Substitutions in an antibody Fv against a DUF4911 protein

The target is a DUF4911 domain-containing protein from Desulfobacterales.

Target sequence: MQSVLKEYMVDKTKIGFIRFIFEAYEGIAVVTTLEAGTGHIRLAMPPDRQEEVNMVTQALKKDFYFEPR

Starting Fv, numbered sequentially along each chain: VH: EVQLLESGGGLVQPGGSLRLSCAASGFTFSDYTMSWVRQAPGKGLEWVSSIWAGTGWTWYADSVKGRFTISRDNSKNTLYLQMNSLRAEDTAVYYCARANEGRKEYGFGLGVWGQGTTVTVSS VL: QAVLTQPASLSASPGASASLTCTLRSGINVGDHDIYWYQQKPGSPPQYLLRYWSDSDKQQGSGVPSRFSGSKDASANAGILLISGLQSEDEADYYCMIEHGPAFVFGGGTKLTVL

This is the structural model for those sequences.
């Protein structure tokens, strides 16, 4: 079973919040900080939870910088 | 010029309800996260609640969850705080505050503050 | 354990400098947070002073004199507000704030007296 990995560039001040939200959402994605100073992160998710993760990331994008890399 | 003006404070009995309003002008209201912060007499600042501009998601301090409801009407440039089941410890000056930057920009925070409205909960 | 700890009071002489500390709780790294500072004078609302992330990523509030500046002390896990050239009008309460999860969290405040 391989996790799906997706990378993003985000508002670096929101990395802690992004971890909080995915942990509160049954841990459907695990956040890894690849480069804190630039807001480069990676989300790891089960293949069958990709739509739910996408709904969360598209919602967050409405409020702060959150873009696929 | 950015302005925030709170209203709706007053004297209320424990268990009562009160609705605060914050009239905003001088900026595009719908682009900004808005917050309520309170200060009890002689005490420090306590964040109460925020409503995010994009998602409309609302967040509350544990001390007010289930009793207070934050909302906004973007067509009226007005932020609200509905306060129910009021307690003596809710006695404070309530400030309306706006984020430093609009949504999709960097830098949240509480960059602009109103003058406050006083809520007193007493028998 | 409080998320942010500030000394309750601090005194300094006119013309001197004051260094106000805001210590983050163990487990919360000062390097991962914007540190916001607010000034409040008696009978008035708080005023935004500045935000500090790093020397290359910081913001001075509108109309805030350059003698107010921010920094971080990583070894103490603290944000620092430096006020140089103290004037009598700097006598006020000073609050630090961070975003912690979905919440904004304030320190308890420091009353600065200029004597």
């Amino acid at each position: 079973m391989q996790s799906v990995l997706k990378e993003y560039m985000v508002d670096k001040t929101k990395i802690g919040f992004i971890r909080f939200i995915f942990e509160a959402y049954e841990g459907i994605a695990v956040v890894t900080t690849l480069e804190a100073g630039t807001g480069h992160i990676r989300l790891a998710m089960p293949p069958d939870r990709q739509e739910e993760v996408n709904m969360v990331t598209q919602a967050l994008k409405k409020d702060f910088y959150f873009e696929p890399r | 010029e950015v302005q925030l003006l709170e209203s709706g404070g007053g004297l209320v009995q424990p268990g009562g309800s009160l609705r605060l309003s914050c009239a905003a002008s001088g900026f595009t209201f719908s682009d900004y996260t808005m917050s309520w912060v309170r200060q009890a007499p002689g005490k420090g600042l306590e964040w109460v609640s925020s409503i995010w501009a994009g998602t409309g998601w609302t967040w509350y301090a544990d001390s007010v969850k289930g009793r207070f409801t934050i909302s906004r009407d973007n067509s009226k440039n007005t932020l609200y705080l509905q306060m129910n089941s009021l307690r003596a410890e809710d006695t404070a000056v309530y400030y309306c505050a706006r984020a430093n930057e609009g949504r999709k920009e960097y830098g949240f925070g509480l960059g602009v503050w109103g003058q406050g409205t006083t809520v007193t909960v007493s028998s | 354990q409080a998320v942010l700890t500030q000394p309750a009071s601090l005194s300094a002489s006119p013309g001197a400098s004051a260094s106000l500390t805001c210590t983050l709780r163990s487990g919360i790294n000062v390097g991962d947070h914007d540190i916001y500072w607010y000034q409040q004078k008696p009978g008035s609302p708080p005023q935004y002073l500045l935000r500090y992330w790093s020397d290359s990523d910081k913001q001075q509030g509108s109309g805030v004199p350059s003698r107010f500046s921010g920094s971080k002390d990583a070894s103490a896990n603290a944000g620092i507000l430096l006020i140089s050239g103290l004037q009598s009008e700097d006598e006020a309460d000073y609050y630090c704030m961070i975003e912690h999860g979905p919440a904004f969290v304030f320190g308890g405040g420091t009353k600065l007296t200029v004597l």

All structures and binding effects here are computed, not measured, and may be mistaken.

1. With heavy Y106H and light D57T, the binder may well bind less avidly than the starting design. Heavy Y106 in CDR-H3 rests against target D11 and Y65, while light D57 in CDR-L2 forms a salt bridge with target K12. Threonine cannot supply that charge, but the variant has no reliable pose, and either substitution could be responsible.

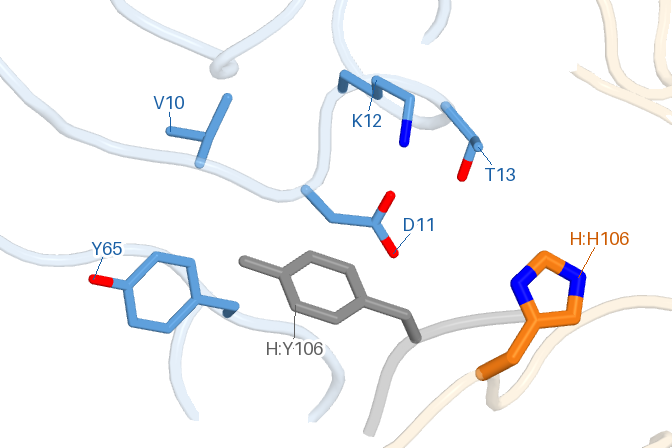
Heavy Y106H overlaid on the earlier pose near target D11 and Y65, with the old side chain gray, the new orange and target residues blue. These views use one predicted model apiece and draw its polar contacts as dashes; the discussion ignores those that don't recur across predictions.

2. Heavy G54S, assessed against the target, gives a large predicted loss in affinity from the start. This CDR-H2 glycine hydrogen-bonds to target D63 through its backbone. The serine design cannot be placed confidently; perhaps the loop needs a backbone shape that glycine adopts more easily.

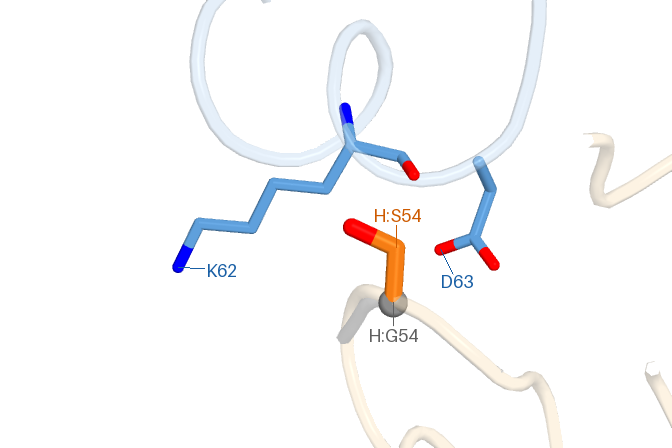
Heavy G54S overlaid on the earlier pose near target K62 and D63.

3. Swapping in light G101S is expected to leave a far weaker binder, so the start remains the best design so far. This CDR-L3 glycine only grazes target F17. The new pose is uncertain, but there may be no room for even a small side chain.

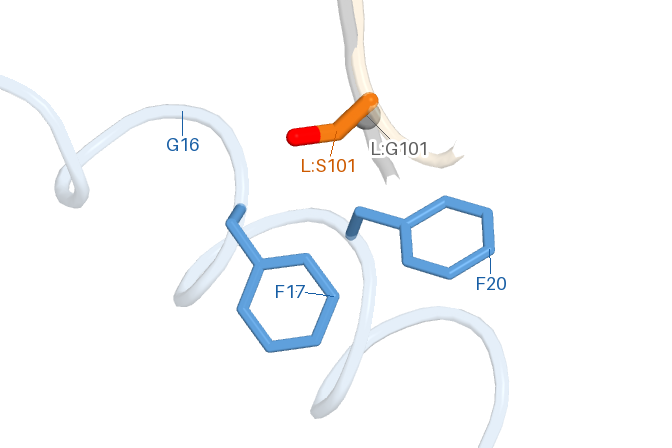
Light G101S overlaid on the earlier pose near target G16, F17 and F20.

4. Heavy W52R with heavy F108H makes predicted binding far stronger, and both are carried forward. In CDR-H2, tryptophan packs against target F17, D63 and F64; arginine keeps only D63 and approaches the like charge of target K14. In CDR-H3, histidine preserves phenylalanine's packing on target K14 and adds a hydrogen bond to it.

Nearby, heavy T55 gains packing on target D63 and heavy W59 on target I21. Heavy A53 and K104 lose their backbone bonds to target D63, and heavy K104 also leaves target K62. Polar side chains may suit this charged patch better, though neither substitution can take the credit alone.

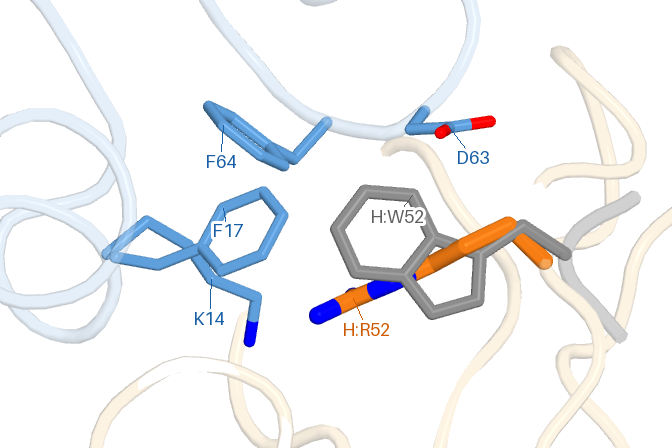
Heavy W52R among target K14, F17, D63 and F64.

5. The modelled effect of heavy H108S with light G101I is strongly detrimental relative to the best design so far. No dependable pose emerges. Serine is probably too short to reproduce histidine's contacts with target K14, and isoleucine may crowd target F17 and F20.

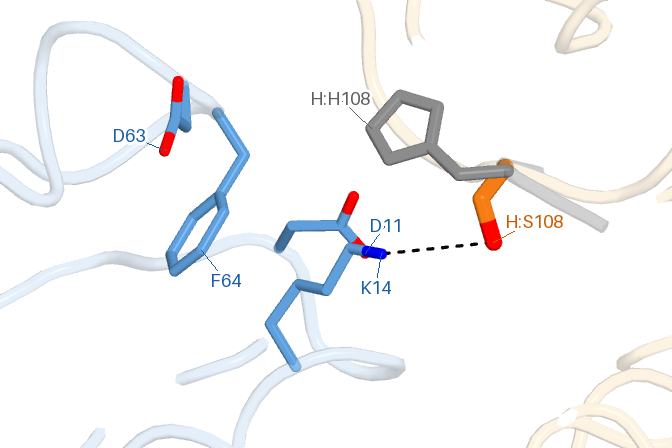
Heavy H108S near target D11, K14, D63 and F64.

6. With heavy R52P and light G101K, the binder is predicted to bind far less avidly. Proline removes the arginine lying against target D63 and restricts the backbone, while lysine brings bulk and charge toward target F17 and F20. Either could hurt, and the uncertain pose cannot separate them.

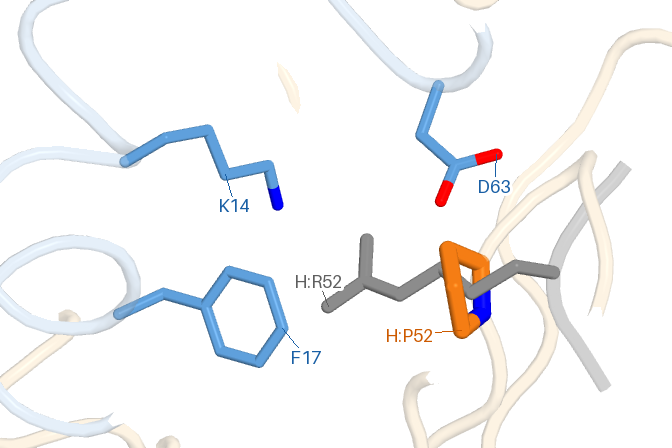
Heavy R52P beside target K14, F17 and D63.

7. The design with heavy R52K and heavy R103F shows a computed loss in affinity. Lysine stays near target K14 and D63 and adds contact with target F17. In CDR-H3, phenylalanine lies against target K62 and D63 but cannot make arginine's hydrogen bond to the K62 backbone. That missing bond is a plausible cause, though it is not isolated here.

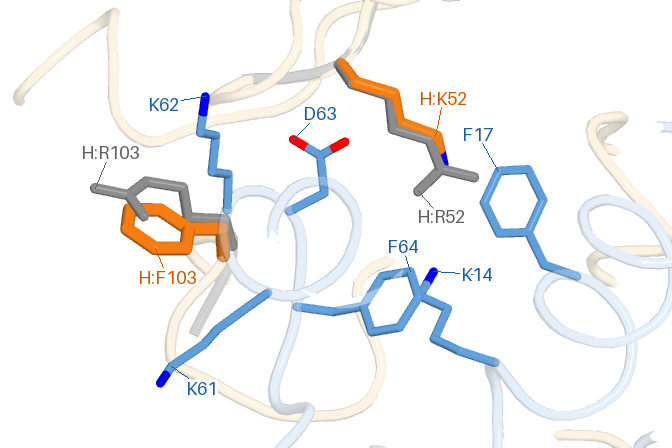
Heavy R103F and R52K with target K14, F17, K62 and D63.

8. Introducing heavy R103G alone is expected to leave a much weaker binder. Glycine has no side chain to reach the backbone of target K62 or lean on target D63, and it may also loosen CDR-H3. Although the pose is unresolved, this supports a role for the arginine.

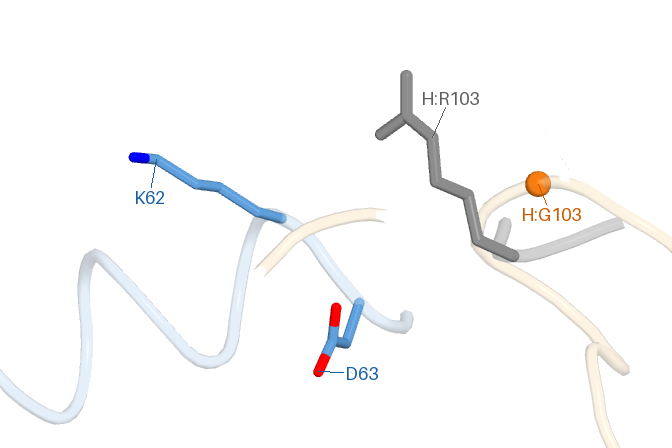
Heavy R103G beside target K62 and D63.

9. Heavy Y106S makes modelled binding stronger and joins the best design so far. Tyrosine's packing against target D11 gives way to a hydrogen bond from serine, suggesting that a small hydroxyl side chain suits this carboxylate better than a large ring. Meanwhile, heavy R52 gains contact with target F17, and light E99 stops packing against target K14 but keeps their salt bridge.

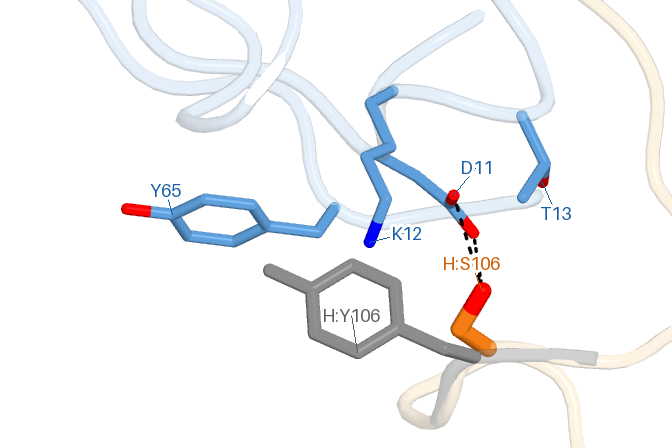
Heavy Y106S near target D11, K12, T13 and Y65.

10. The predicted effect of heavy A53K on binding is severely detrimental. This CDR-H2 alanine only brushes target D63. Lysine might seem a natural partner for that acid, but the design finds no convincing pose, possibly because the long side chain does not fit.

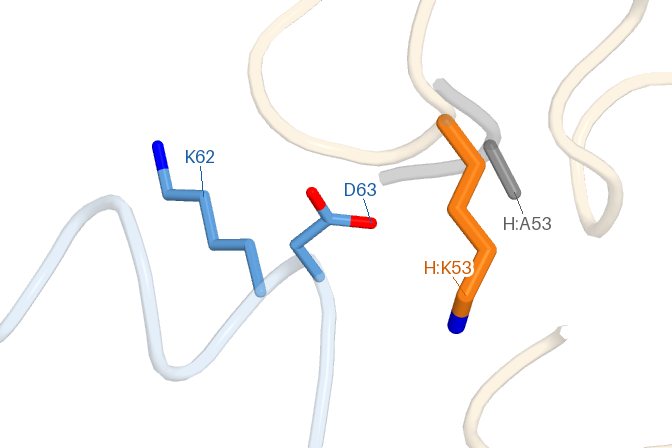
Heavy A53K beside target K62 and D63.

11. With light G101W, the binder is expected to bind much less avidly. Glycine skims target F17 and F20, whose rings could in principle welcome another aromatic. No trustworthy pose results, however, which fits the idea that this position lacks space.

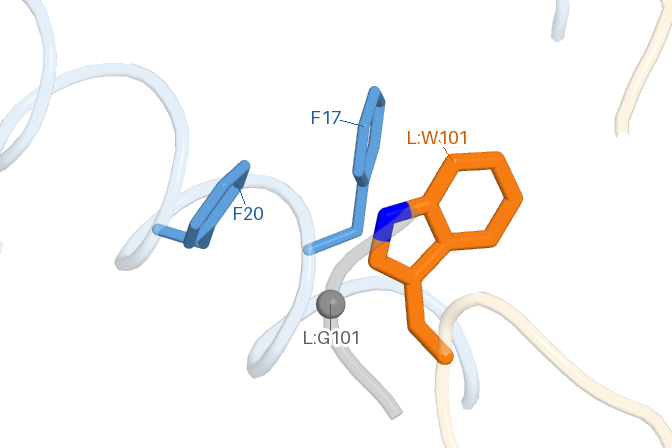
Light G101W beside target F17 and F20.

12. Heavy T55R with heavy R103Y gives a large computed loss in affinity. The CDR-H2 threonine sits against target A59 and D63 and hydrogen-bonds to the latter, while heavy R103 bonds to the backbone of target K62. Both substitutions could disturb this polar network, but the new contacts cannot be read reliably.

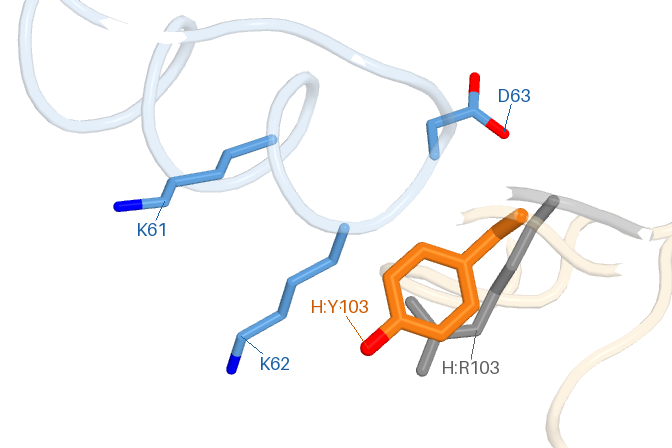
Heavy R103Y near target K61, K62 and D63.

13. Swapping in heavy E105Q and light P102G is predicted to leave a far weaker binder. In CDR-H3, glutamine remains as marginal to target D11 as glutamate. In CDR-L3, proline's packing against target F17 and F20 shrinks to a glancing contact with F17. Losing that rigid, nonpolar ring seems the likelier cause, though the charge change may contribute.

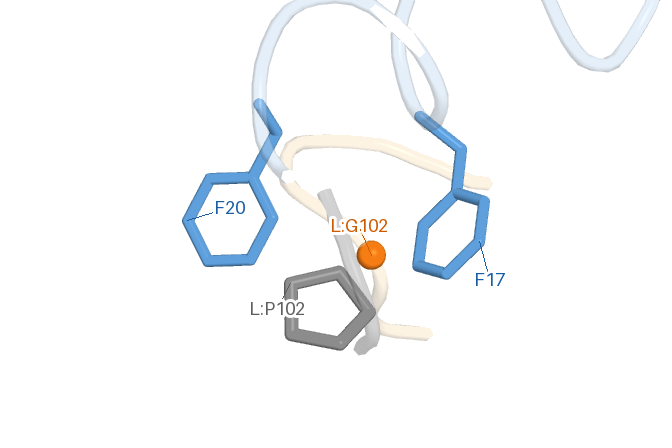
Light P102G beside target F17 and F20.

14. Light W53V with light P102V makes computed binding far weaker, with no settled pose. In CDR-L2, valine offers much less surface than the tryptophan covering target K12 and T13. In CDR-L3, it stays nonpolar but lacks the proline ring that may shape the loop against target F17 and F20.

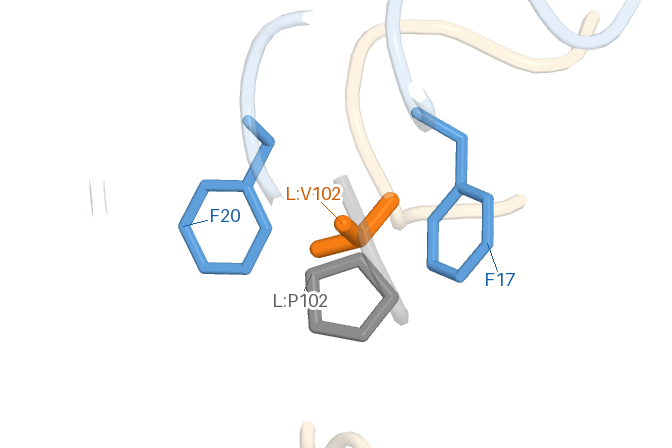
Light P102V beside target F17 and F20.

15. The predicted effect of heavy T55N with light D34N is favorable, and both are kept. Heavy N55 trades threonine's hydrogen bonds to target D63 for one to the backbone of target A59. Target D63 gains a salt bridge with heavy R52, while losing its bond to heavy G54 and its packing with heavy R103. Light residue 34, in CDR-L1, hardly meets target T13 before or after. The rearrangement around target D63 may explain the gain, but removing the light-chain charge could also matter.

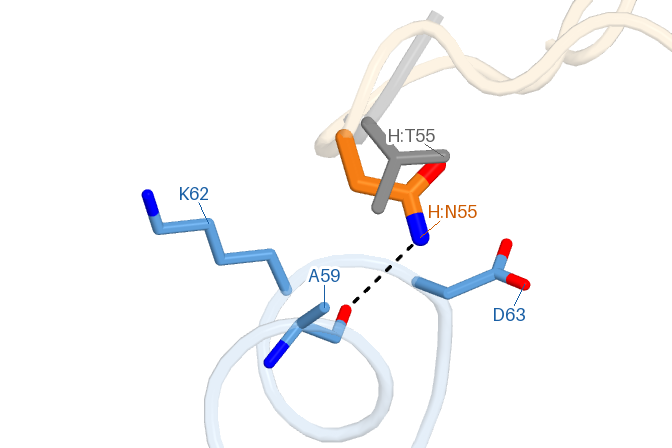
Heavy T55N near target A59, K62 and D63.

16. With light G101N, the binder is modelled as binding far less avidly than the best design so far. The pose is again indeterminate. Serine, tryptophan and asparagine each fare badly alone, suggesting that this spot beside target F17 and F20 needs glycine's small size or backbone freedom.

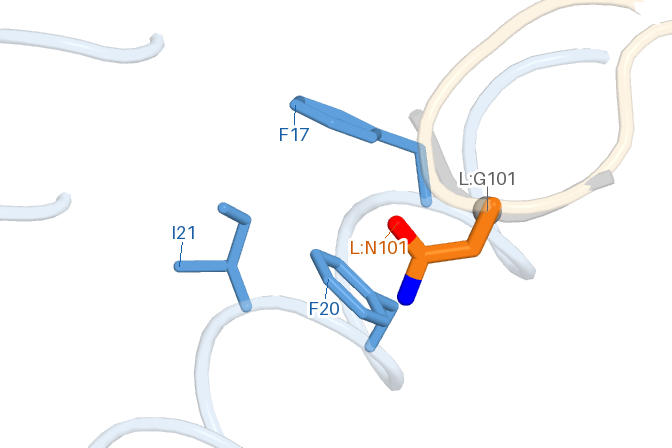
Light G101N overlaid on the earlier pose near target F17, F20 and I21.

17. Heavy W57M, assessed against the target, brings a large predicted loss in affinity. This CDR-H2 tryptophan spans target F17, I21, A59 and L60. Methionine holds no consistent contact, and heavy N55 also loses its packing on target D63. A flexible nonpolar chain apparently cannot replace the broad ring.

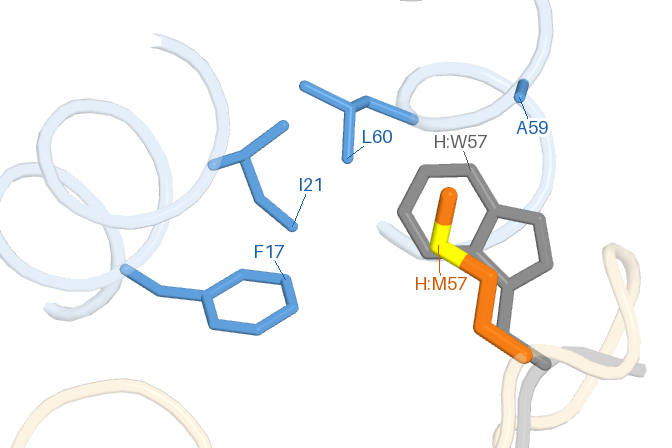
Heavy W57M among target F17, I21, A59 and L60.

The best design overall is design 15, carrying heavy W52R, T55N, Y106S and F108H with light D34N. Its interface is confidently modelled, and it is predicted to bind far better than the start.

Final sequence: VH: EVQLLESGGGLVQPGGSLRLSCAASGFTFSDYTMSWVRQAPGKGLEWVSSIRAGNGWTWYADSVKGRFTISRDNSKNTLYLQMNSLRAEDTAVYYCARANEGRKESGHGLGVWGQGTTVTVSS VL: QAVLTQPASLSASPGASASLTCTLRSGINVGDHNIYWYQQKPGSPPQYLLRYWSDSDKQQGSGVPSRFSGSKDASANAGILLISGLQSEDEADYYCMIEHGPAFVFGGGTKLTVL

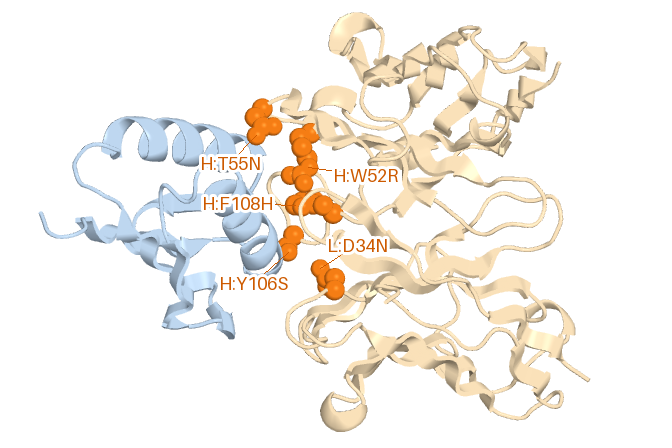
The final complex, with the target pale blue, the binder pale orange and side chains that differ from the start as orange spheres.

On the target's nonpolar helical surface, around F17, F20 and I21, the predictions favor rings: tryptophan at heavy 57 and proline at light 102, alongside heavy W59, which is never varied here.

Around the target's charged residues, they favor matched polar partners. Heavy R52 pairs with target D63, while heavy N55 and R103 bond to the backbone at target A59 and K62. Heavy S106 bonds to target D11, and heavy H108 and light E99 hold target K14. Light D57 pairs with target K12, beside the packing of light W53. Of the retained substitutions, only heavy Y106S is tested alone.

The predictions argue against replacing glycine at light 101 or heavy 54, putting lysine at heavy 53, or stripping away the heavy R103 side chain or the heavy W57 ring.